# Antibody Fv substitutions against a bacterial glutaredoxin

Target, bacterial glutaredoxin: MPPVVIYTTAWCPYCIRAKQLLQRKGVDFQEIACDGKPELRAELARKAGSTTVPQIWIGETHVGGCDDLHALERAGKLDALLSA

Starting Fv, numbered sequentially along each chain: VH: EVQLQQSGAELVRPGASVKLSCTASGFSVADYVMHWVKQRPEQGLEWIGRILPLGGLTEYDPSFQGKATITADTSSNTAYLELSSLTSEDTAVYYCTRYDHGDDDARIYWGQGTSVTVSS VL: DIQMTQSPASLSASVGETVTITCRASGNVGNYLAWYQQKQGKSPQLLVYNANKLEDGVPSRFSGSGSGTQYSLKINSLQPEDFGSYYCQHIDEDGPFTFGGGTKLEVK

Computed backbone of the complex, before any changes:
């Protein structure tokens, strides 16, 4: 199972929904909390091309945010990505 | 279209409690952060607190701890502000708001306000 | 906690004048600053978001500027409908709302 990383903030509804989907898949993801960490938000902008949260990586693949994660699930592609 | 419809004006006695409502359309209150703001007559805006039902989160400004209780009912799509032990200092207009998280940067949707008058 | 100091508290001006209202933050608020207009008996109405971006439908005579800890709202050539109260607000996507004390703009 590839490593799964999610960047979040505490008061972010989309972050909560993304984590819930990963939890339903039984994924042991690493959460990186961005609250009060402007240097970390700047690093995220360079790495993801966006300062928004959530931002999700599965292995080397940048999935994107909550909507992108759910789109993969609806398309039946998320399980394969988690199994690679 | 996002809309916030607040309950009608309240005239209440000192020592009583009041529960104000804010019914949302165009989104689910379960999934967004809702805030409450107070404005006393001829005065500025004071943040009371916020709720996010999805995460089971509630936070209050320290000055409203023990005065205000913020709740939500997802089945009626309504957020509530309850004010206890009312005094003349609680006479104000109370606004509910939705904070728009994401790429839309700092957008807030405001309800029309509910006037509360505490009168002996 | 960020504190917002808004000045002046009140301002008298004539139709056609240009006025500037300022907000000073106790710390860097970046792009997370908004300006509101409030008419008597109405809820606040957004004028400017992200410090310098004009909300749709707001006349171009309104403009926001500033960075870091110092921000201004400028109203060029005041119209009769511009009199009322003005507020700055720091809105951190992860934090509480913080409001300036307000500016009451009255006709001279």
């Amino acid at each position: 199972m590839p490593p799964v990383v999610i960047y979040t903030t505490a008061w972010c509804p989309y972050c909560i929904r993304a984590k819930q989907l990963l939890q339903r898949k039984g994924v042991d993801f690493q959460e990186i909390a961005c609250d009060g960490k402007p240097e970390l938000r700047a690093e995220l902008a360079r790495k993801a091309g966006s300062t928004t949260v959530p931002q999700i990586w599965i292995g080397e693949t940048h999935v994107g945010g909550c909507d992108d994660l759910h789109a993969l699930e609806r398309a039946g592609k998320l399980d394969a990505l988690l199994s690679a | 279209e996002v809309q916030l419809q607040q309950s009608g004006a309240e005239l209440v006695r000192p020592g009583a409690s009041v529960k104000l409502s804010c019914t949302a359309s165009g989104f689910s209150v379960a999934d967004y952060v809702m805030h409450w703001v107070k404005q006393r007559p001829e005065q500025g805006l004071e943040w009371i607190g916020r709720i996010l039902p999805l995460g089971g989160l509630t936070e209050y400004d320290p000055s409203f701890q023990g005065k205000a209780t913020i709740t939500a009912d997802t089945s009626s799509n309504t957020a509530y502000l309850e004010l206890s032990s009312l005094t003349s200092e609680d006479t104000a207009v109370y606004y509910c708001t939705r904070y728009d998280h994401g790429d839309d940067d700092a957008r807030i949707y405001w309800g029309q306000g509910t006037s509360v008058t505490v009168s002996s | 906690d960020i504190q917002m100091t808004q000045s002046p508290a009140s301002l008298s001006a004539s139709v056609g004048e240009t006025v500037t209202i300022t907000c000073r933050a106790s710390g860097n608020v970046g792009n997370y600053l908004a300006w509101y207009q409030q008419k008597q008996g109405k809820s606040p109405q957004l004028l400017v978001y992200n410090a310098n971006k004009l909300e749709d439908g707001v006349p171009s005579r309104f403009s926001g500027s500033g960075s870091g800890t110092q921000y201004s709202l400028k109203i060029n050539s005041l119209q009769p409908e511009d009199f009322g109260s003005y507020y700055c607000q720091h809105i951190d996507e992860d934090g509480p709302f913080t409001f300036g004390g307000g500016t009451k703009l009255e006709v001279k």

All structures and binding outcomes here were computed, not measured.

## Heavy-chain D31N, R50K, I51K and light-chain D94T

Heavy-chain Asp31 (CDR-H1) formed a salt bridge with target Arg17, while in CDR-H2 Arg50 lay against target Trp11 and Ile51 grazed it. Light-chain Asp94 (CDR-L3) hydrogen-bonded to target Thr9 and paired with Arg41, close to the like-charged Asp35.

Predicted binding was weaker, so the start remained the working design. Both lysines kept their predecessors' contacts, but Asn31 only brushed the target and Thr94 met Trp11 instead. Losing the salt bridges may have contributed.

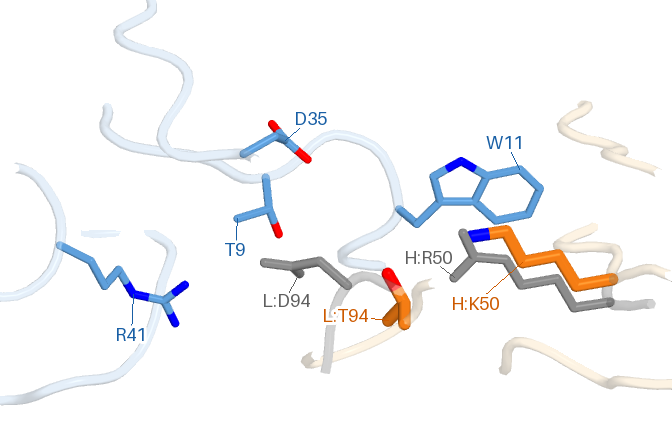
Light-chain D94T and heavy-chain R50K near target Thr9, Trp11, Asp35 and Arg41, with old side chains gray, new ones orange and target residues blue. The close-ups each come from a single predicted structure, whose polar contacts are dashed; the text counts only contacts that most of the models share.

## Heavy-chain L52F, L54I, T58I and D103E

In CDR-H2, Leu52 contacted target Trp11, Pro13 and Ile16, Leu54 contacted Pro13, Ile16 and Arg17, and Thr58 skimmed Trp11. Asp103 (CDR-H3) rested on target Thr52.

The modelled interface improved, and this variant became the working design. Phe52 additionally reached target Cys12, Ile54 kept only Ile16, and Ile58 stayed peripheral. Glu103 hydrogen-bonded to the backbone of target Cys66 and Asp67. Heavy-chain Tyr32 gained a hydrogen bond to Arg17 as Asp31 lost its bridge. Fuller nonpolar packing and the backbone bonds were both plausible causes.

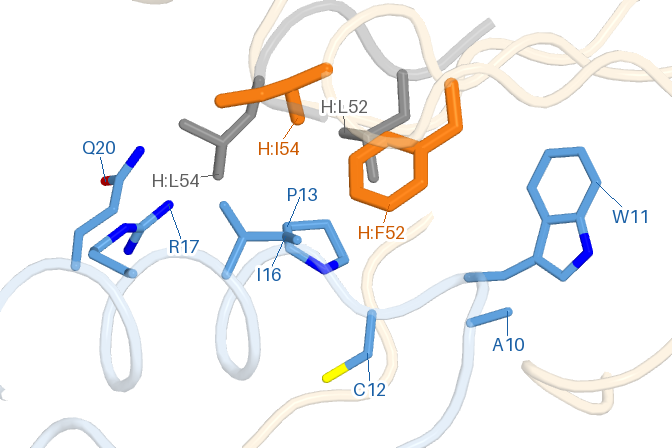
Heavy-chain L52F and L54I beside target Trp11, Cys12, Pro13, Ile16 and Arg17.

## Heavy-chain V33M and G102H

Val33 (CDR-H1) sat against target Trp11 and Pro13, and Gly102 (CDR-H3) lightly touched Tyr14 and Thr52.

Predicted affinity fell sharply, and the variant was dropped. It could not be placed reliably on the target. Both residues grew, so either might have crowded the interface.

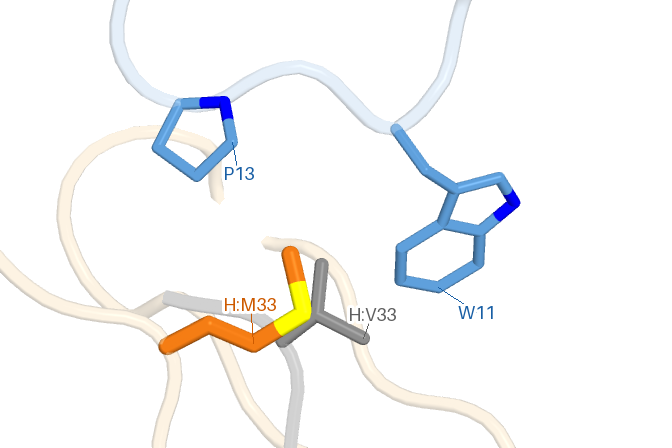
Heavy-chain V33M with target Trp11 and Pro13.

## Heavy-chain F52V and L57Y

Phe52 covered target Trp11, Cys12, Pro13 and Ile16, and Leu57 (CDR-H2) lay on Ala10 and Trp11.

The pair was expected to reduce affinity greatly and was not kept. The pose shifted, with Val52 losing Cys12 and Tyr57 trading Ala10 for Ile16. Heavy-chain Val33 also left Trp11. Valine may have underfilled the space the ring had occupied, though tyrosine could share the blame.

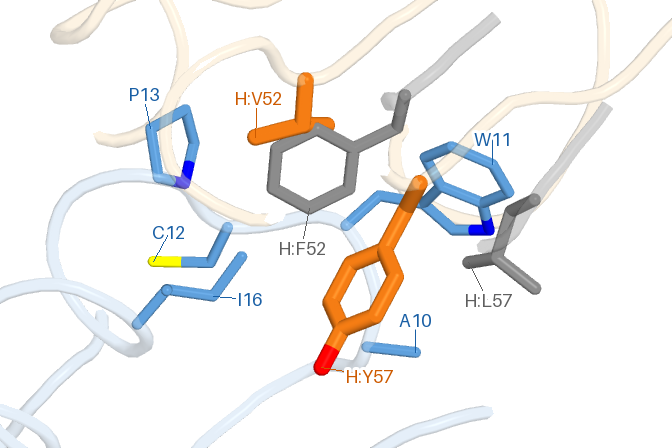
Heavy-chain F52V and L57Y against target Ala10, Trp11, Cys12, Pro13 and Ile16.

## Heavy-chain Y32T and F52P

Tyr32 (CDR-H1) contacted target Pro13 and hydrogen-bonded to Arg17, while Phe52 occupied the nonpolar patch around Trp11.

Predicted binding was much weaker, leaving the working design unchanged. No dependable pose emerged. Both aromatic rings were gone, and proline may also have distorted CDR-H2.

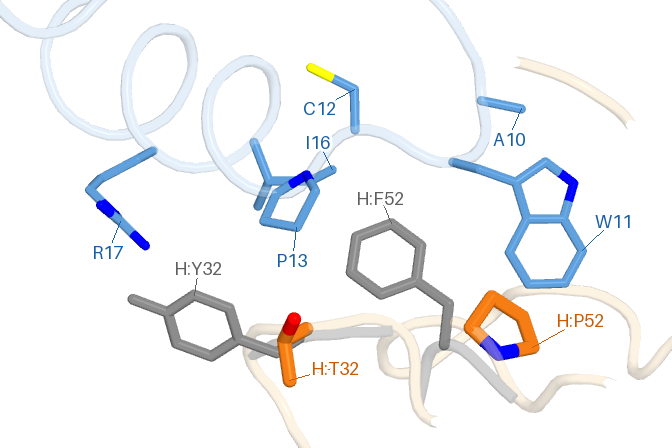
Heavy-chain F52P and Y32T, overlaid on the earlier pose, near target Trp11, Pro13, Ile16 and Arg17.

## Heavy-chain L57Y and G102L

Leu57 contacted target Ala10 and Trp11, whereas Gly102 only skirted Tyr14 and Thr52.

This variant was predicted to bind far more weakly and was set aside. Tyr57 kept the same partners, and Leu102 just brushed Thr52. The contacts did not explain so large a loss.

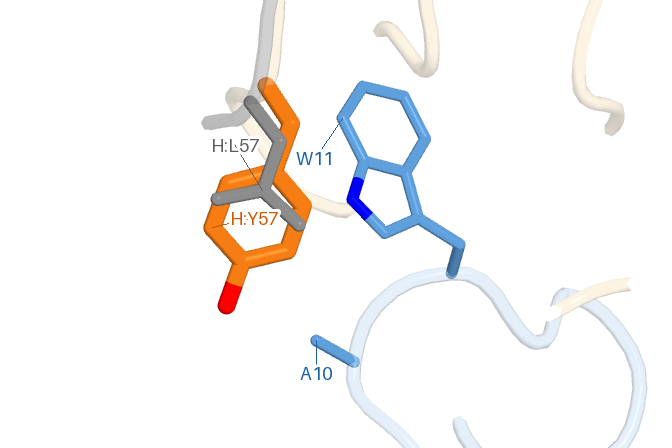
Heavy-chain L57Y beside target Ala10 and Trp11.

## Heavy-chain Y32R, R50T and light-chain E93Y, D94F

Heavy-chain Tyr32 engaged target Pro13 and Arg17, and Arg50 lay on Trp11. Light-chain Glu93 and Asp94 both formed salt bridges with target Arg41, and Asp94 also bonded to Thr9.

The modelled interface deteriorated severely, so the working design stood. Arg32 made only glancing contacts, and Thr50 stayed on Trp11. Tyr93 met Thr9, and Phe94 met Ala10, Trp11 and Asp35. This packing, even with new CDR-H3 hydrogen bonds, apparently could not replace the lost polar contacts. Arg32 also put positive charge near the Arg17 region.

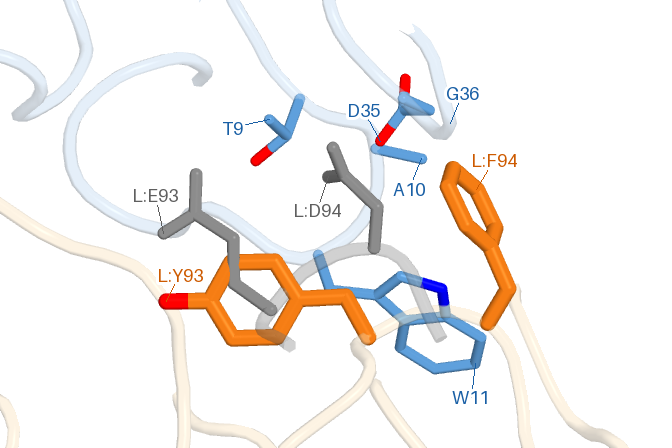
Light-chain D94F and E93Y, with the old binder overlaid on the new pose, near target Thr9, Ala10, Trp11 and Asp35.

## Heavy-chain D31N and F52Y

Asp31 now only grazed target Pro13, while Phe52 spanned Trp11, Cys12, Pro13 and Ile16.

Predicted affinity dropped steeply, and neither substitution was retained. The model found no convincing pose. Since Asp31 touched so little, the likelier cause was tyrosine's hydroxyl entering a snug nonpolar site.

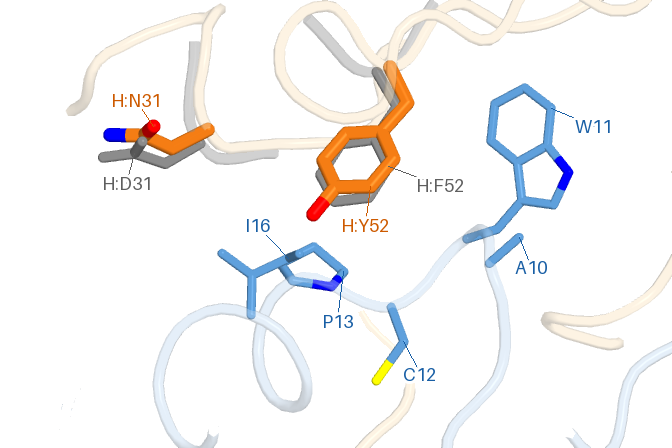
Heavy-chain F52Y and D31N with target Trp11, Cys12, Pro13 and Ile16.

## Heavy-chain V33W and F52W

Val33 and Phe52 both pressed against target Trp11 and Pro13.

These substitutions were expected to reduce affinity drastically and were discarded. The complex had no trustworthy arrangement, perhaps because the shared surface lacked room for such bulky indole rings.

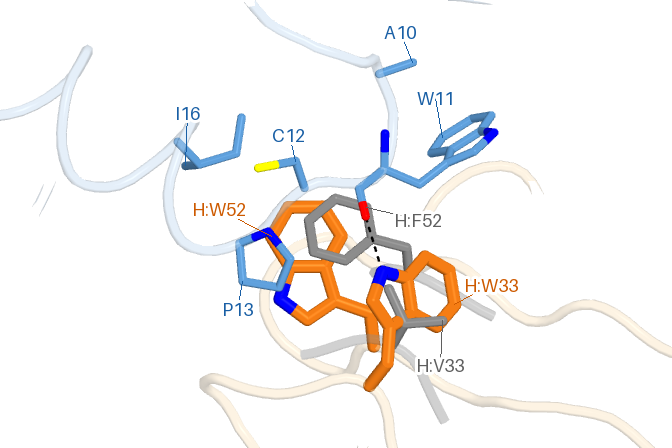
Heavy-chain F52W and V33W near target Trp11, Cys12, Pro13 and Ile16.

## Heavy-chain G55A and G102H

Gly55 (CDR-H2) had no steady target contact, and Gly102 made only slight contact with target Tyr14 and Thr52.

Predicted binding was stronger, making this the working design. Ala55 just reached target Ala10. His102 lay against Tyr14 and hydrogen-bonded to Asp67, and heavy-chain Asp100 gained a hydrogen bond to Tyr14. A polar ring seemed suited to these aromatic and acidic neighbors, although Ala55 may have helped. In hindsight, V33M probably caused the earlier loss with G102H.

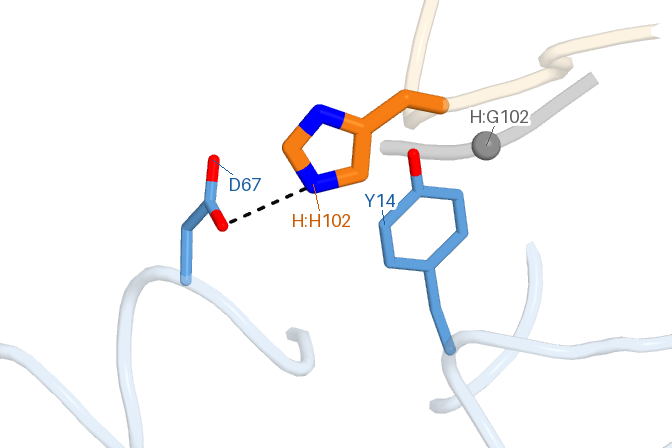
Heavy-chain G102H with target Tyr14 and Asp67.

## Heavy-chain D104G and light-chain E93I

Heavy-chain Asp104 (CDR-H3) skimmed target Thr52, and light-chain Glu93 now hydrogen-bonded to target Thr9.

Predicted affinity was essentially unchanged, and the working design was retained. Gly104 still skimmed Thr52, while Ile93 brushed Trp11 and Cys12. Neither acid appeared essential here, unless opposing effects cancelled.

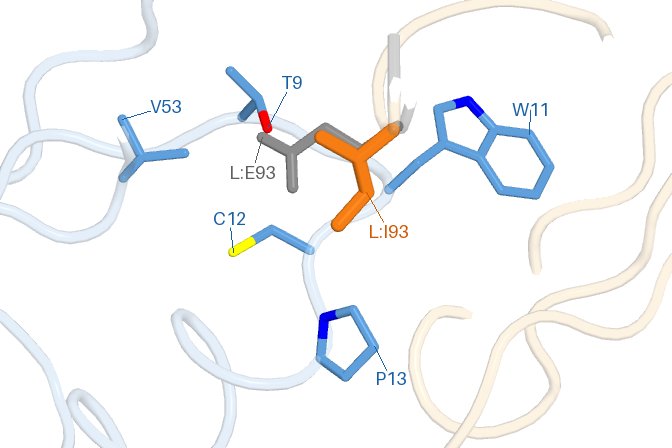
Light-chain E93I near target Thr9, Trp11 and Cys12.

## Heavy-chain Y32D and A106I

Tyr32 rested on target Pro13 and hydrogen-bonded to Arg17. Ala106 (CDR-H3) had no lasting target contact.

The variant was predicted to bind more tightly and became the working design. Asp32 touched Pro13 and Arg17 only lightly, Ile106 stayed off the target, and heavy-chain Arg98 came near the like-charged Arg17. These contacts did not account for the gain. Asp32 might have offset the local positive charge, or Ile106 might have steadied its loop.

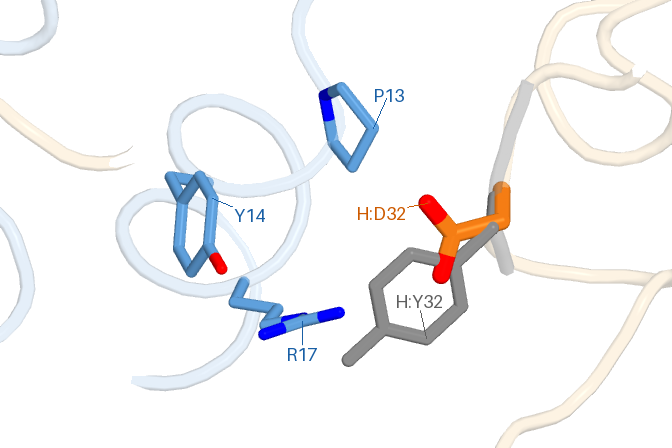
Heavy-chain Y32D beside target Pro13, Tyr14 and Arg17.

## Heavy-chain L57Y and D104N

Leu57 still lay on target Ala10 and Trp11, with Asp104 at the fringe of Thr52.

Predicted affinity fell, and the variant was not adopted. Both new residues kept the old contacts, leaving no visible cause. Every variant containing L57Y had lost ground, whereas glycine had been tolerated at 104, so suspicion fell on the tyrosine.

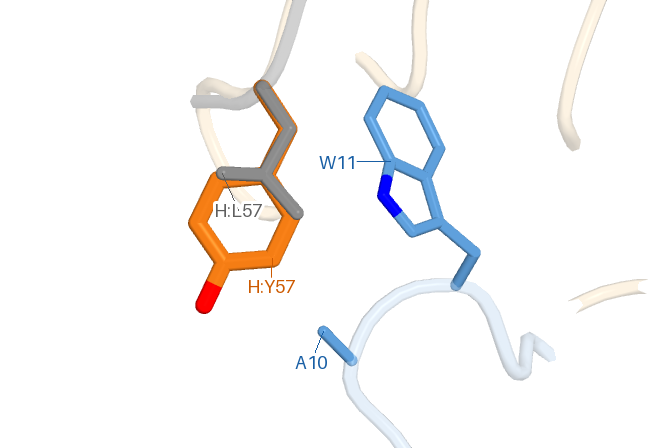
Heavy-chain L57Y with target Ala10 and Trp11.

## Heavy-chain D31Y, I54D, D100H and light-chain D94N

Heavy-chain Asp31 grazed target Pro13 and Arg17, Ile54 contacted Ile16, and Asp100 (CDR-H3) hydrogen-bonded to Tyr14. Light-chain Asp94 sat near target Asp35.

The modelled interface deteriorated greatly, and the working design stayed. Tyr31 remained marginal, His100 preserved the Tyr14 bond, and Asn94 met Trp11, while other light-chain residues gained contacts. Asp54 largely lost hold of Ile16. Placing a charge against that hydrophobic side chain was a plausible cause, though it was not isolated.

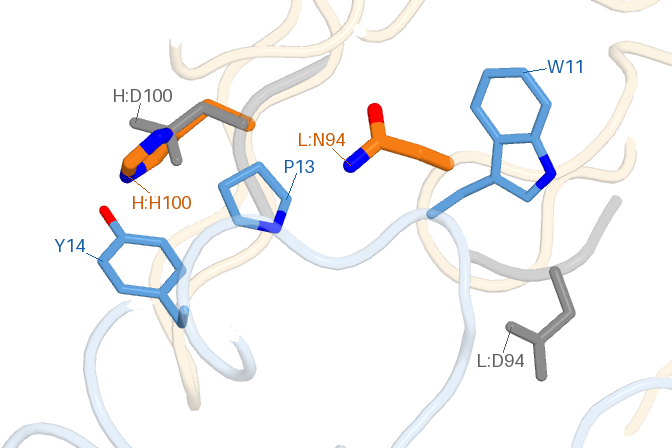
Light-chain D94N and heavy-chain D100H, with the old binder overlaid on the new pose, near target Trp11, Pro13 and Tyr14.

## Heavy-chain D32E and D100E

Asp32 lightly touched target Pro13 and Arg17, and Asp100 lay against Tyr14, hydrogen-bonding to it.

Predicted binding was about the same, so the aspartates stayed. Glu32 formed a salt bridge with Arg17, and Glu100 kept the Tyr14 contacts. The bridge may have been offset by the cost of desolvating and ordering a longer side chain.

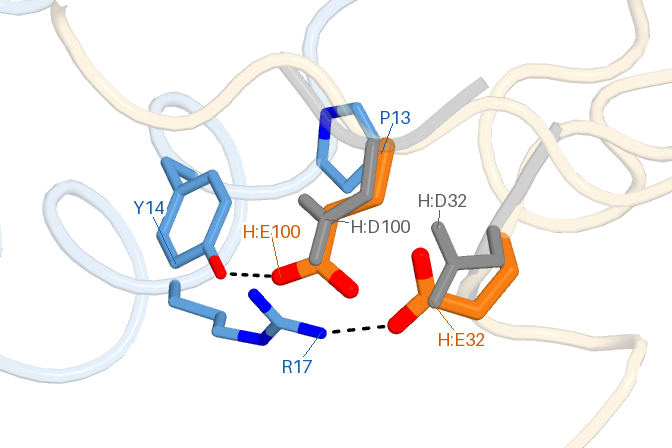
Heavy-chain D100E and D32E with target Pro13, Tyr14 and Arg17.

## The final design and the target's preferences

The best design carried heavy-chain Y32D, L52F, L54I, G55A, T58I, G102H, D103E and A106I, with the light chain unchanged. It had a confidently modelled interface and was predicted to bind far more tightly than the start.

Final sequence: VH: EVQLQQSGAELVRPGASVKLSCTASGFSVADDVMHWVKQRPEQGLEWIGRIFPIAGLIEYDPSFQGKATITADTSSNTAYLELSSLTSEDTAVYYCTRYDHHEDDIRIYWGQGTSVTVSS VL: DIQMTQSPASLSASVGETVTITCRASGNVGNYLAWYQQKQGKSPQLLVYNANKLEDGVPSRFSGSGSGTQYSLKINSLQPEDFGSYYCQHIDEDGPFTFGGGTKLEVK

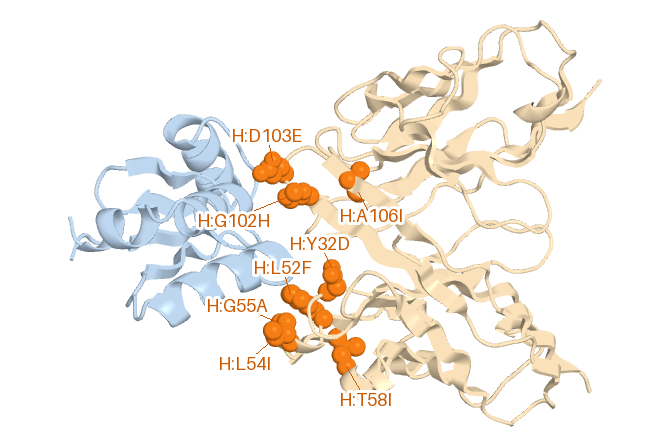
The final complex, with the target pale blue, the binder pale orange and side chains differing from the start as orange spheres.

The predictions favored closely fitted nonpolar side chains over target Ala10, Trp11, Cys12, Pro13 and Ile16: heavy-chain Val33, Phe52, Ile54 and Leu57, with Arg50 and Glu59 also against Trp11. In CDR-H3, they favored histidine at 102 by target Tyr14 and Asp67, and a hydrogen-bonding residue at 100 for Tyr14. Either acid served at heavy-chain 32, where a salt bridge to Arg17 brought no clear predicted gain. Light-chain Glu93 paired with target Arg41 but seemed replaceable, whereas every variant replacing light-chain Asp94 fared worse.

In the heavy chain, the predictions argued against enlarging Val33, exchanging Phe52 for valine, proline, tyrosine or tryptophan, charging position 54, or placing tyrosine at 57. Because substitutions always came in combination, each of these preferences remained an inference.